Shaping a helical minibinder against a recombinase surface

The site on this target, a recombinase family protein from Vagococcus allomyrinae, posed a mixed chemical problem. Its helices and loops displayed aliphatic and aromatic side chains among acidic and basic ones, so a binder had to cover greasy surface while leaving charged groups access to water or a partner. All structures and outcomes described here were computed, and none was measured.

Target sequence: MIGYSYYLSLTDKRKLEAAGCELIVSGKKELTEFESFKHFLAEYGHENIVLVSLESIGKKYTLLQLGTVITEIVERDISVQFIDLCLWDETEINHYYSVILALVERERAASRQRVIDGLDRVRKKGVQQGRPPVDQGIITSIRQCYEKERMSMRAIADKFNVSVGTVHKYSKEL

Starting minibinder: MDELERAAYETYRQVLELIIPSLIEDLERREGFSFSTADLRNMLHVVRHAARYAETDSERELVDRARRLVEEALARQ

Structure prediction before any mutation:
Amino acid sequence: MIGYSYYLSLTDKRKLEAAGCELIVSGKKELTEFESFKHFLAEYGHENIVLVSLESIGKKYTLLQLGTVITEIVERDISVQFIDLCLWDETEINHYYSVILALVERERAASRQRVIDGLDRVRKKGVQQGRPPVDQGIITSIRQCYEKERMSMRAIADKFNVSVGTVHKYSKEL
Amino acid sequence: MDELERAAYETYRQVLELIIPSLIEDLERREGFSFSTADLRNMLHVVRHAARYAETDSERELVDRARRLVEEALARQ
């Protein structure tokens, strides 16, 4: 079992030791709370992870960042246990995750539809005027992230709040 | 407050700050996308529990507004 806390207090360390954690990892302070936890999941996500509470990953998350880490936990079937599980049995934690994922999926779907509607409007007008409504600065940035910075298509999609399909389309075009 | 109550408090503070505003915005928007019945039931559960942790009149009003929007969406299912 591997314990994690971005801010590792003596109290939290003692709780994690008492739970049987063989290793306790503190947050990387040069990184944000979100990035530090992502790096931790990349390194230890195959282990049984123990957190004191939801606060252990930090409080400075956007909704999209929370959705990103929850998606990774669910998709990779990462084992996460909480020591301080007060009102929240396993069913309650799943309700919380499900609400966050539903709100994030709603925002991702809306972003995809705005891109699709813009492209359809251009096609219907025959491409004479009204070049694609997608911001050319965004398209240029997508290409740069893909070609020069070697970012994954999923990371680029998240950075610019567009679909992976949109990233794929514009990274293949010259 | 004991350790379990503190964890619940911190969790529902995050619900009030992040989830409730986003939920209100999405339900009021109604742009042809709708949440499933299961998602709406999960939202109602979370919103009802969050009401216990609202500390200001503004927070109580937002939670009550969120509850009404979810209940209205469920009635339309």
């Amino acid at each position: 079992m591997i314990g994690y806390s971005y801010y590792l207090s003596l109290t939290d360390k003692r709780k994690l030791e008492a739970a049987g954690c063989e290793l306790i990892v503190s947050g990387k302070k040069e990184l944000t709370e979100f990035e530090s936890f992502k790096h931790f999941l990349a390194e230890y996500g195959h282990e049984n992870i123990v957190l004191v509470s939801l606060e252990s990953i930090g409080k400075k998350y956007t909704l999209l960042q929370l959705g990103t880490v929850i998606t990774e936990i669910v998709e990779r079937d990462i084992s996460v246990q909480f020591i301080d599980l007060c009102l929240w049995d396993e069913t309650e934690i799943n309700h919380y995750y499900s609400v966050i994922l539903a709100l994030v999926e709603r925002e991702r779907a809306a972003s995809r539809q705005r891109v699709i509607d813009g492209l359809d409007r251009v096609r219907k007008k025959g491409v004479q005027q009204g070049r694609p409504p997608v911001d050319q600065g965004i398209i240029t940035s997508i290409r740069q992230c893909y070609e020069k910075e070697r970012m994954s298509m999923r990371a680029i999609a998240d950075k610019f709040n567009v679909s992976v399909g949109t990233v794929h389309k514009y990274s293949k075009e010259l | 407050m004991d350790e379990l109550e503190r964890a619940a408090y911190e969790t529902y503070r995050q619900v009030l700050e992040l989830i409730i505003p986003s939920l209100i915005e999405d339900l009021e928007r109604r742009e042809g996308f709708s949440f499933s019945t299961a998602d709406l039931r999960n939202m109602l559960h979370v919103v009802r529990h969050a009401a216990r942790y609202a500390e200001t009149d503004s927070e109580r009003e937002l939670v009550d507004r969120a509850r009404r929007l979810v209940e209205e969406a469920l009635a339309r299912q």

In the starting model, the binder's first helix ran past the target's L54, W88 and Y96. Its loop lay against the target's R106, and its second helix met the target's H95 and V99. Every swap below was made in the binder, each time on the running best, which at first was this starting design.

Due to L18W/N42L, the predicted interaction was severely undermined. Binder L18 had only grazed the target's Y61 and L66, while binder N42 had hydrogen-bonded to the target's H95 and rested on S98. The mutant had no reliable pose, so a bulky indole and a lost hydrogen bond were both possible causes.

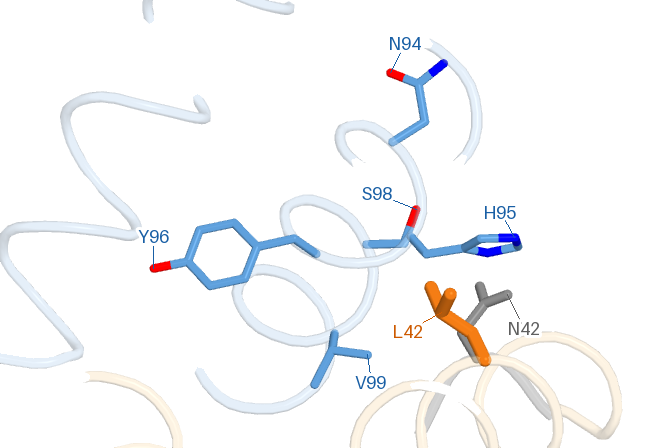
N42L overlaid on the earlier pose, with the old side chain gray, the new one orange and target residues, including H95 and S98, blue. In every panel, a dashed line is a polar contact in that particular model; some don't hold up in repeat predictions, and the text doesn't count them.

Where H49Y was made, predicted affinity was preserved. Binder H49 had no steady partner, and the tyrosine settled against the target's E92. That added contact brought no evident gain, and the swap was dropped.

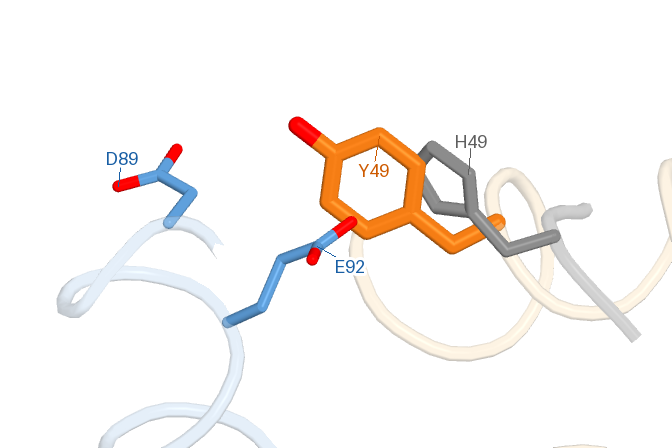
H49Y beside the target's D89 and E92.

Evaluated next, E3K/Q14P/E31R/N42A was predicted to bind far more weakly than the running best, and could not be placed with confidence. Binder E3 had formed a salt bridge with the target's K15, which lysine would repel. Binder Q14 and N42 had hydrogen-bonded to the target's Y96 and H95, and E31 had brushed its R106. Proline also tends to break helices, so there were several suspects.

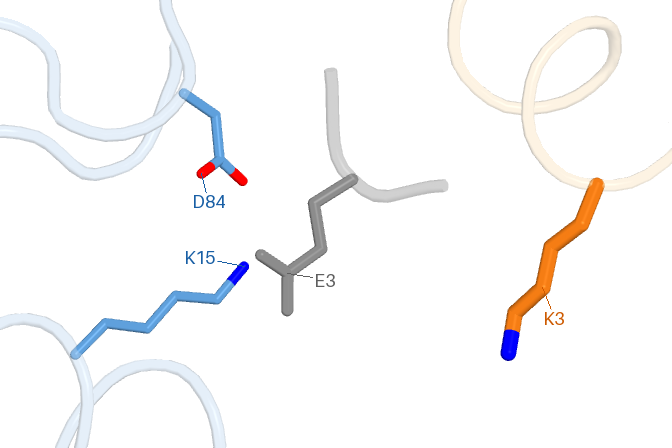
E3K overlaid on the earlier pose, near the target's K15 and D84.

When A7Q/L23T/E31Q/D39K was made, predicted binding went down sharply. Binder D39 had rested on the target's A102, whereas A7, L23 and E31 had made only glancing contact. No dependable pose emerged, and the old contacts did not explain so large a loss.

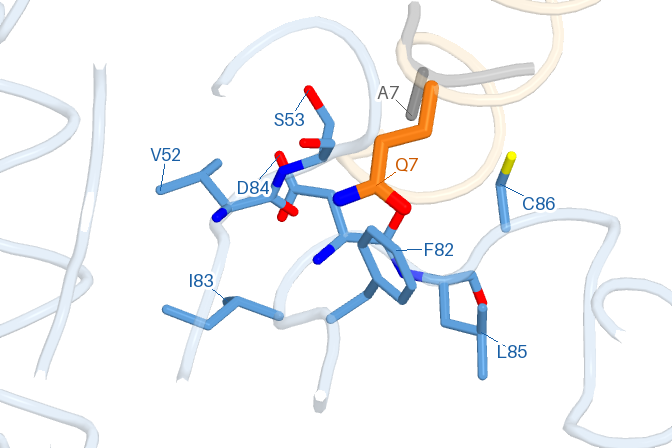
A7Q overlaid on the earlier pose, near the target's S53, D84 and C86.

The binder bearing E3K/Q14I/S22D/D26Y underperformed the running best in prediction, also without a trustworthy pose. It gave up the side chains that had paired with the target's K15 and Y96, replaced an aspartate lying on the target's R106, and put a charge near the target's L63 and L103. Any of these could have been costly.

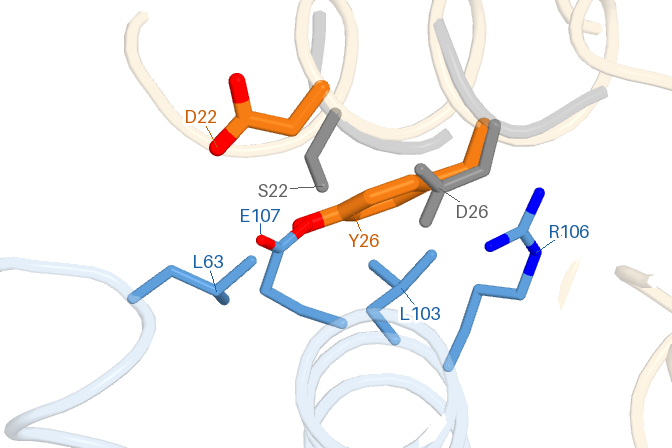
D26Y and S22D overlaid on the earlier pose, near the target's L63, L103 and R106.

When we introduced F35M, what we saw was much looser predicted binding. In the binder's loop, F35 had covered the target's A102, L103 and R106. The mutant's pose was uncertain, but this lone swap suggested that a flexible methionine could not replace the broad, rigid ring.

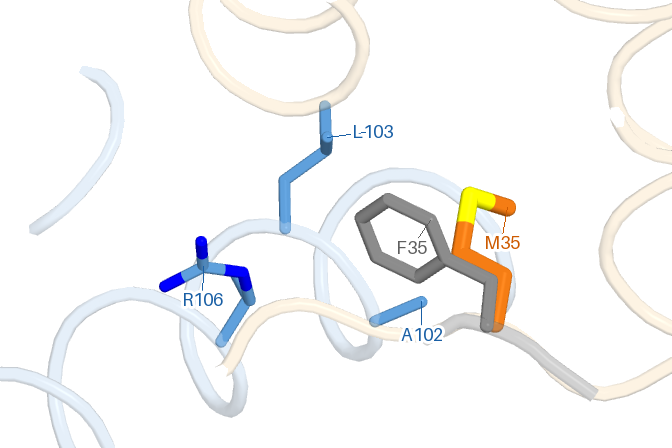
F35M overlaid on the earlier pose, against the target's A102, L103 and R106.

Due to L18F, the modelled interaction was undermined. Binder L18 had scarcely reached the target's Y61 and L66, yet enlarging it left no convincing pose. Together with the earlier tryptophan mutant, this hinted that an aromatic ring fitted poorly here. The starting design remained the running best.

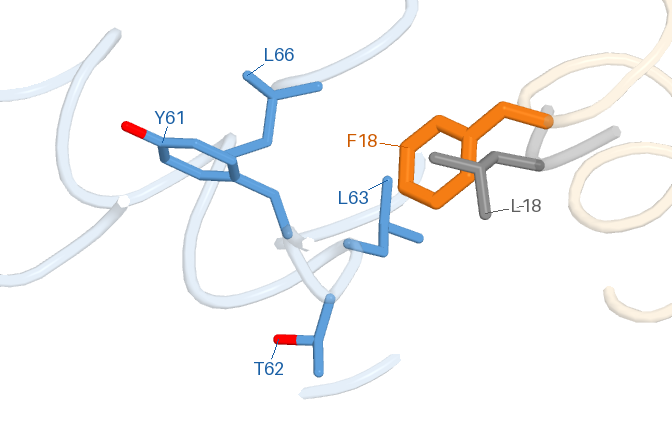
L18F near the target's Y61, T62, L63 and L66.

Where V15L was made, predicted affinity climbed steeply. Binder V15 had touched the target's Y96, and the longer leucine reached the target's L54 as well, probably filling hydrophobic space that valine had left open. Leucine also suits a helix better. Binder A8 and Y12 gained packing on the target's W88 and Y96, respectively, and binder Q14 moved its hydrogen bond from Y96 to the target's Y61. Although binder R6 and E10 lost their salt bridges to the target's E55 and K59, this mutant became the running best.

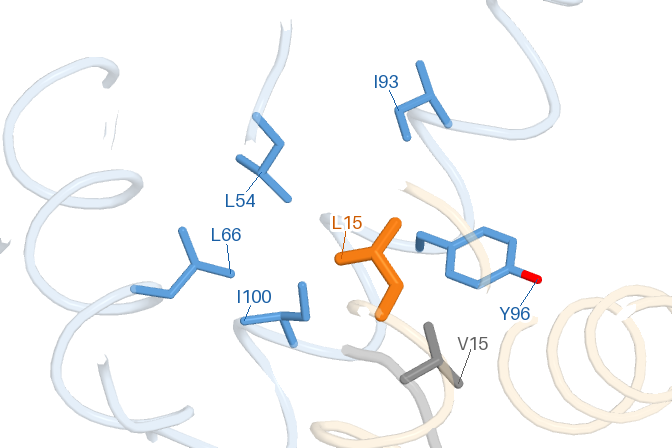
V15L among the target's L54, L66, Y96 and I100.

On evaluation, S22A/N42D was predicted to bind about as strongly as the running best. Alanine, like the serine before it, only skimmed the target's L63 and L103, and aspartate kept the asparagine's hydrogen bond to the target's H95. Binder E3 lost its salt bridge and L4 its contact with the target's D84, at no evident net cost. The pair was not kept.

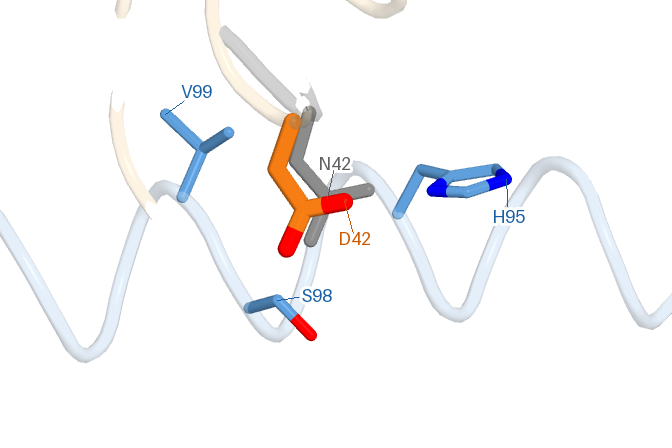
N42D beside the target's H95, S98 and V99.

When Q14N/D26Q/F33L/H49I was made, predicted binding went down. The shorter binder N14 bonded to the target's Y96 in place of G58 and Y61. Binder Q26 gained a hydrogen bond to the backbone of the target's L103, and L33 stayed on R106. Binder H49 had by now been packing and hydrogen-bonding with the target's Y96, and isoleucine lost both interactions. Binder A8 and Y12 also came off the target's W88 and Y96. These losses at the aromatic residues may have outweighed new salt bridges elsewhere.

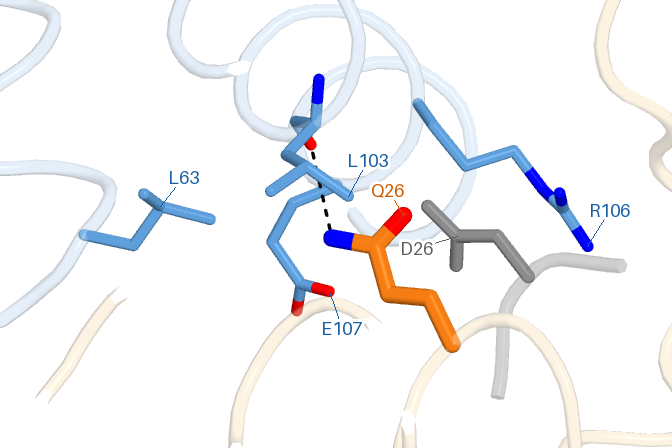
D26Q near the target's L103, R106 and E107.

The binder bearing L4A/A8S/S22A/N42D outperformed the running best in prediction and took its place. Binder L4 had lain on the target's D84 and L87, and alanine largely withdrew from them. Binder S8 traded the alanine's packing on the target's W88 for a hydrogen bond to D89. Binder A22 and D42 made only faint contact, and Y12 and Q14 lost their holds on the target's W88 and Y61. Since S22A/N42D had been neutral on the same background, the gain probably involved L4A, A8S or both, perhaps because less grease and a new hydroxyl suited this acidic edge.

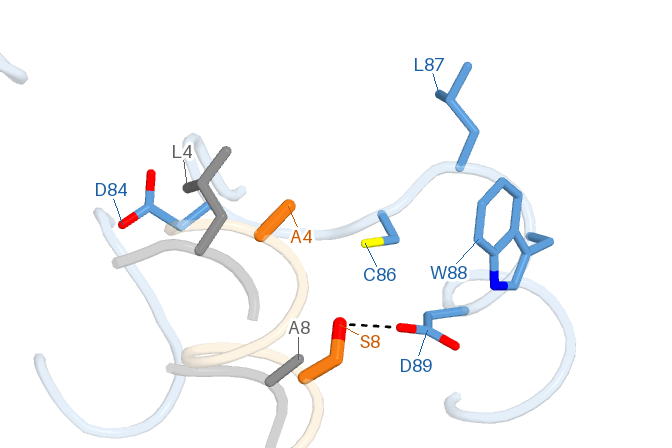
L4A and A8S beside the target's D84, L87, W88 and D89.

When we introduced M43F, what we saw was far looser predicted binding. Binder M43 had rested on the target's V99, and phenylalanine added A102 and L103. However, binder Y12 and the backbone of binder A50 both lost contact with the target's Y96. The rigid ring may have wedged the binder away from a more valuable partner.

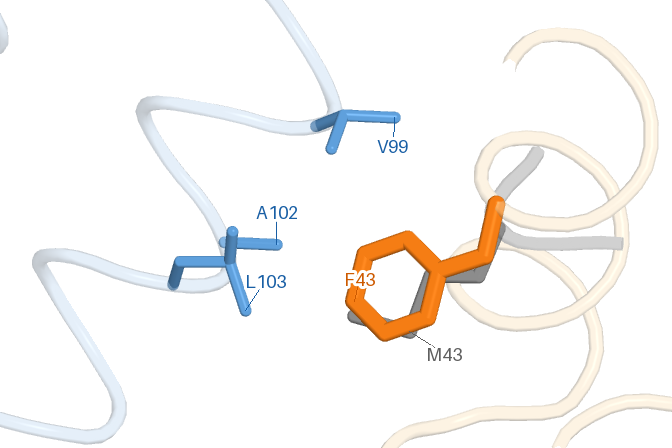
M43F against the target's V99, A102 and L103.

Due to A4L/L15I/D39E/V46K, the predicted interaction was badly undermined, leaving no reliable pose. Binder V46 had nestled among the target's H95, Y96 and V99, where burying a lysine would probably be expensive. Isoleucine, branched close to the backbone, might also have missed the leucine's fit against the target's L54 and Y96. Neither effect was separable from the longer side chains at binder positions 4 and 39.

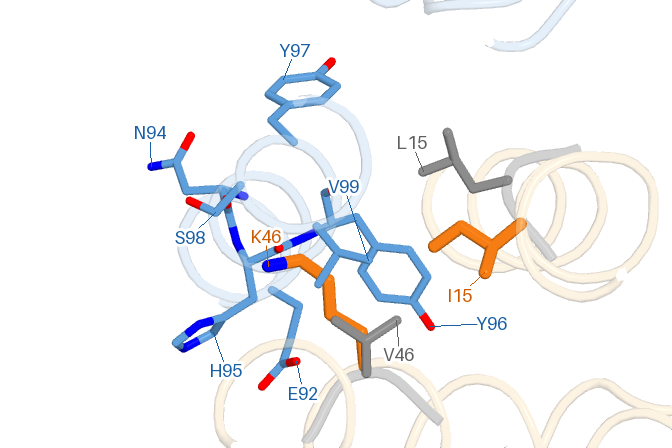
V46K and L15I overlaid on the earlier pose, with the target's H95, Y96 and V99.

Where A7H/F33L was made, predicted affinity climbed, giving a new running best. Binder A7 had simply touched the target's D84, whereas histidine hydrogen-bonded to it and also packed on the target's S53. Binder L33 kept the phenylalanine's packing and backbone hydrogen bond with the target's R106, and binder D26 gained a salt bridge to that arginine. Histidine's polar ring was a plausible contributor, but neither swap was tested alone.

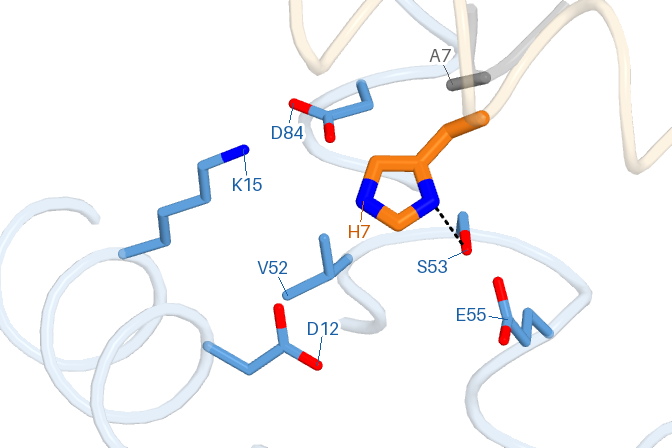
A7H near the target's S53, E55 and D84.

Evaluated on this background, H49Y was predicted to bind far more weakly than the running best and was discarded. Binder H49 had packed on the target's E92 and Y96 and hydrogen-bonded to Y96. Tyrosine kept E92 but turned to the target's W88, abandoning Y96. Binder Y12 also lost Y96, and H7 shifted its hydrogen bond from the target's D84 to E55. The same swap had probably been harmless earlier because the histidine then had no steady contact to lose.

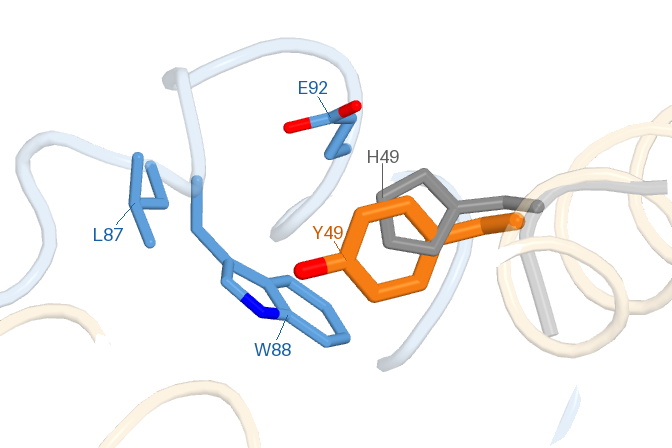
H49Y near the target's L87, W88 and E92, with the old binder overlaid on the new pose.

The best design overall carried L4A/H7 in its first turns, more exactly the full set L4A/A7H/A8S/V15L/S22A/F33L/N42D. It had a confidently modelled interface and was predicted to bind far better than the start.

Final minibinder: MDEAERHSYETYRQLLELIIPALIEDLERREGLSFSTADLRDMLHVVRHAARYAETDSERELVDRARRLVEEALARQ

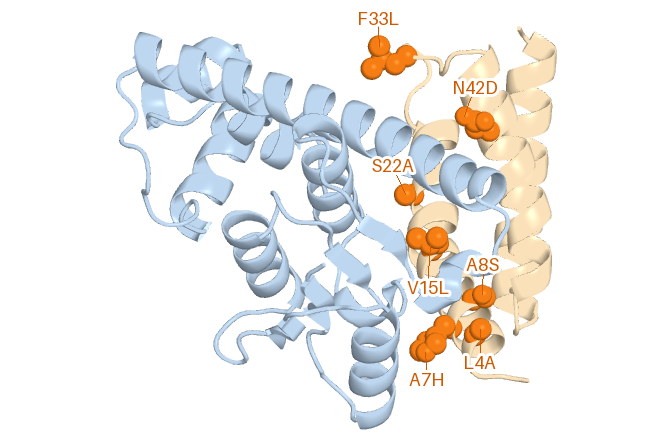
The final complex, with the target pale blue, the binder pale orange and side chains that differ from the start as orange spheres.

The predictions favored a binder built around the target's Y96 and its neighbors L54, W88 and V99. Leucine at binder position 15 had the clearest support, with T11, Y12, I19 and V46 completing the packing and H49 supplying a hydrogen bond to Y96. In the loop they favored phenylalanine at position 35, against the target's A102 and R106, while position 33 accepted leucine and D26 offered the arginine an opposite charge. Near the target's D84 and W88, they favored small side chains at binder positions 4 and 8 and histidine at 7, although these arrived only in combinations.

The predictions disfavored aromatic rings at binder positions 18 and 43, methionine at 35, and tyrosine at 49 once histidine had engaged the target's Y96. Lysine at 3 or 46 and proline at 14 were suspect on weaker evidence from combined swaps. Added contacts tended not to pay when they loosened the modelled grip on the target's Y96.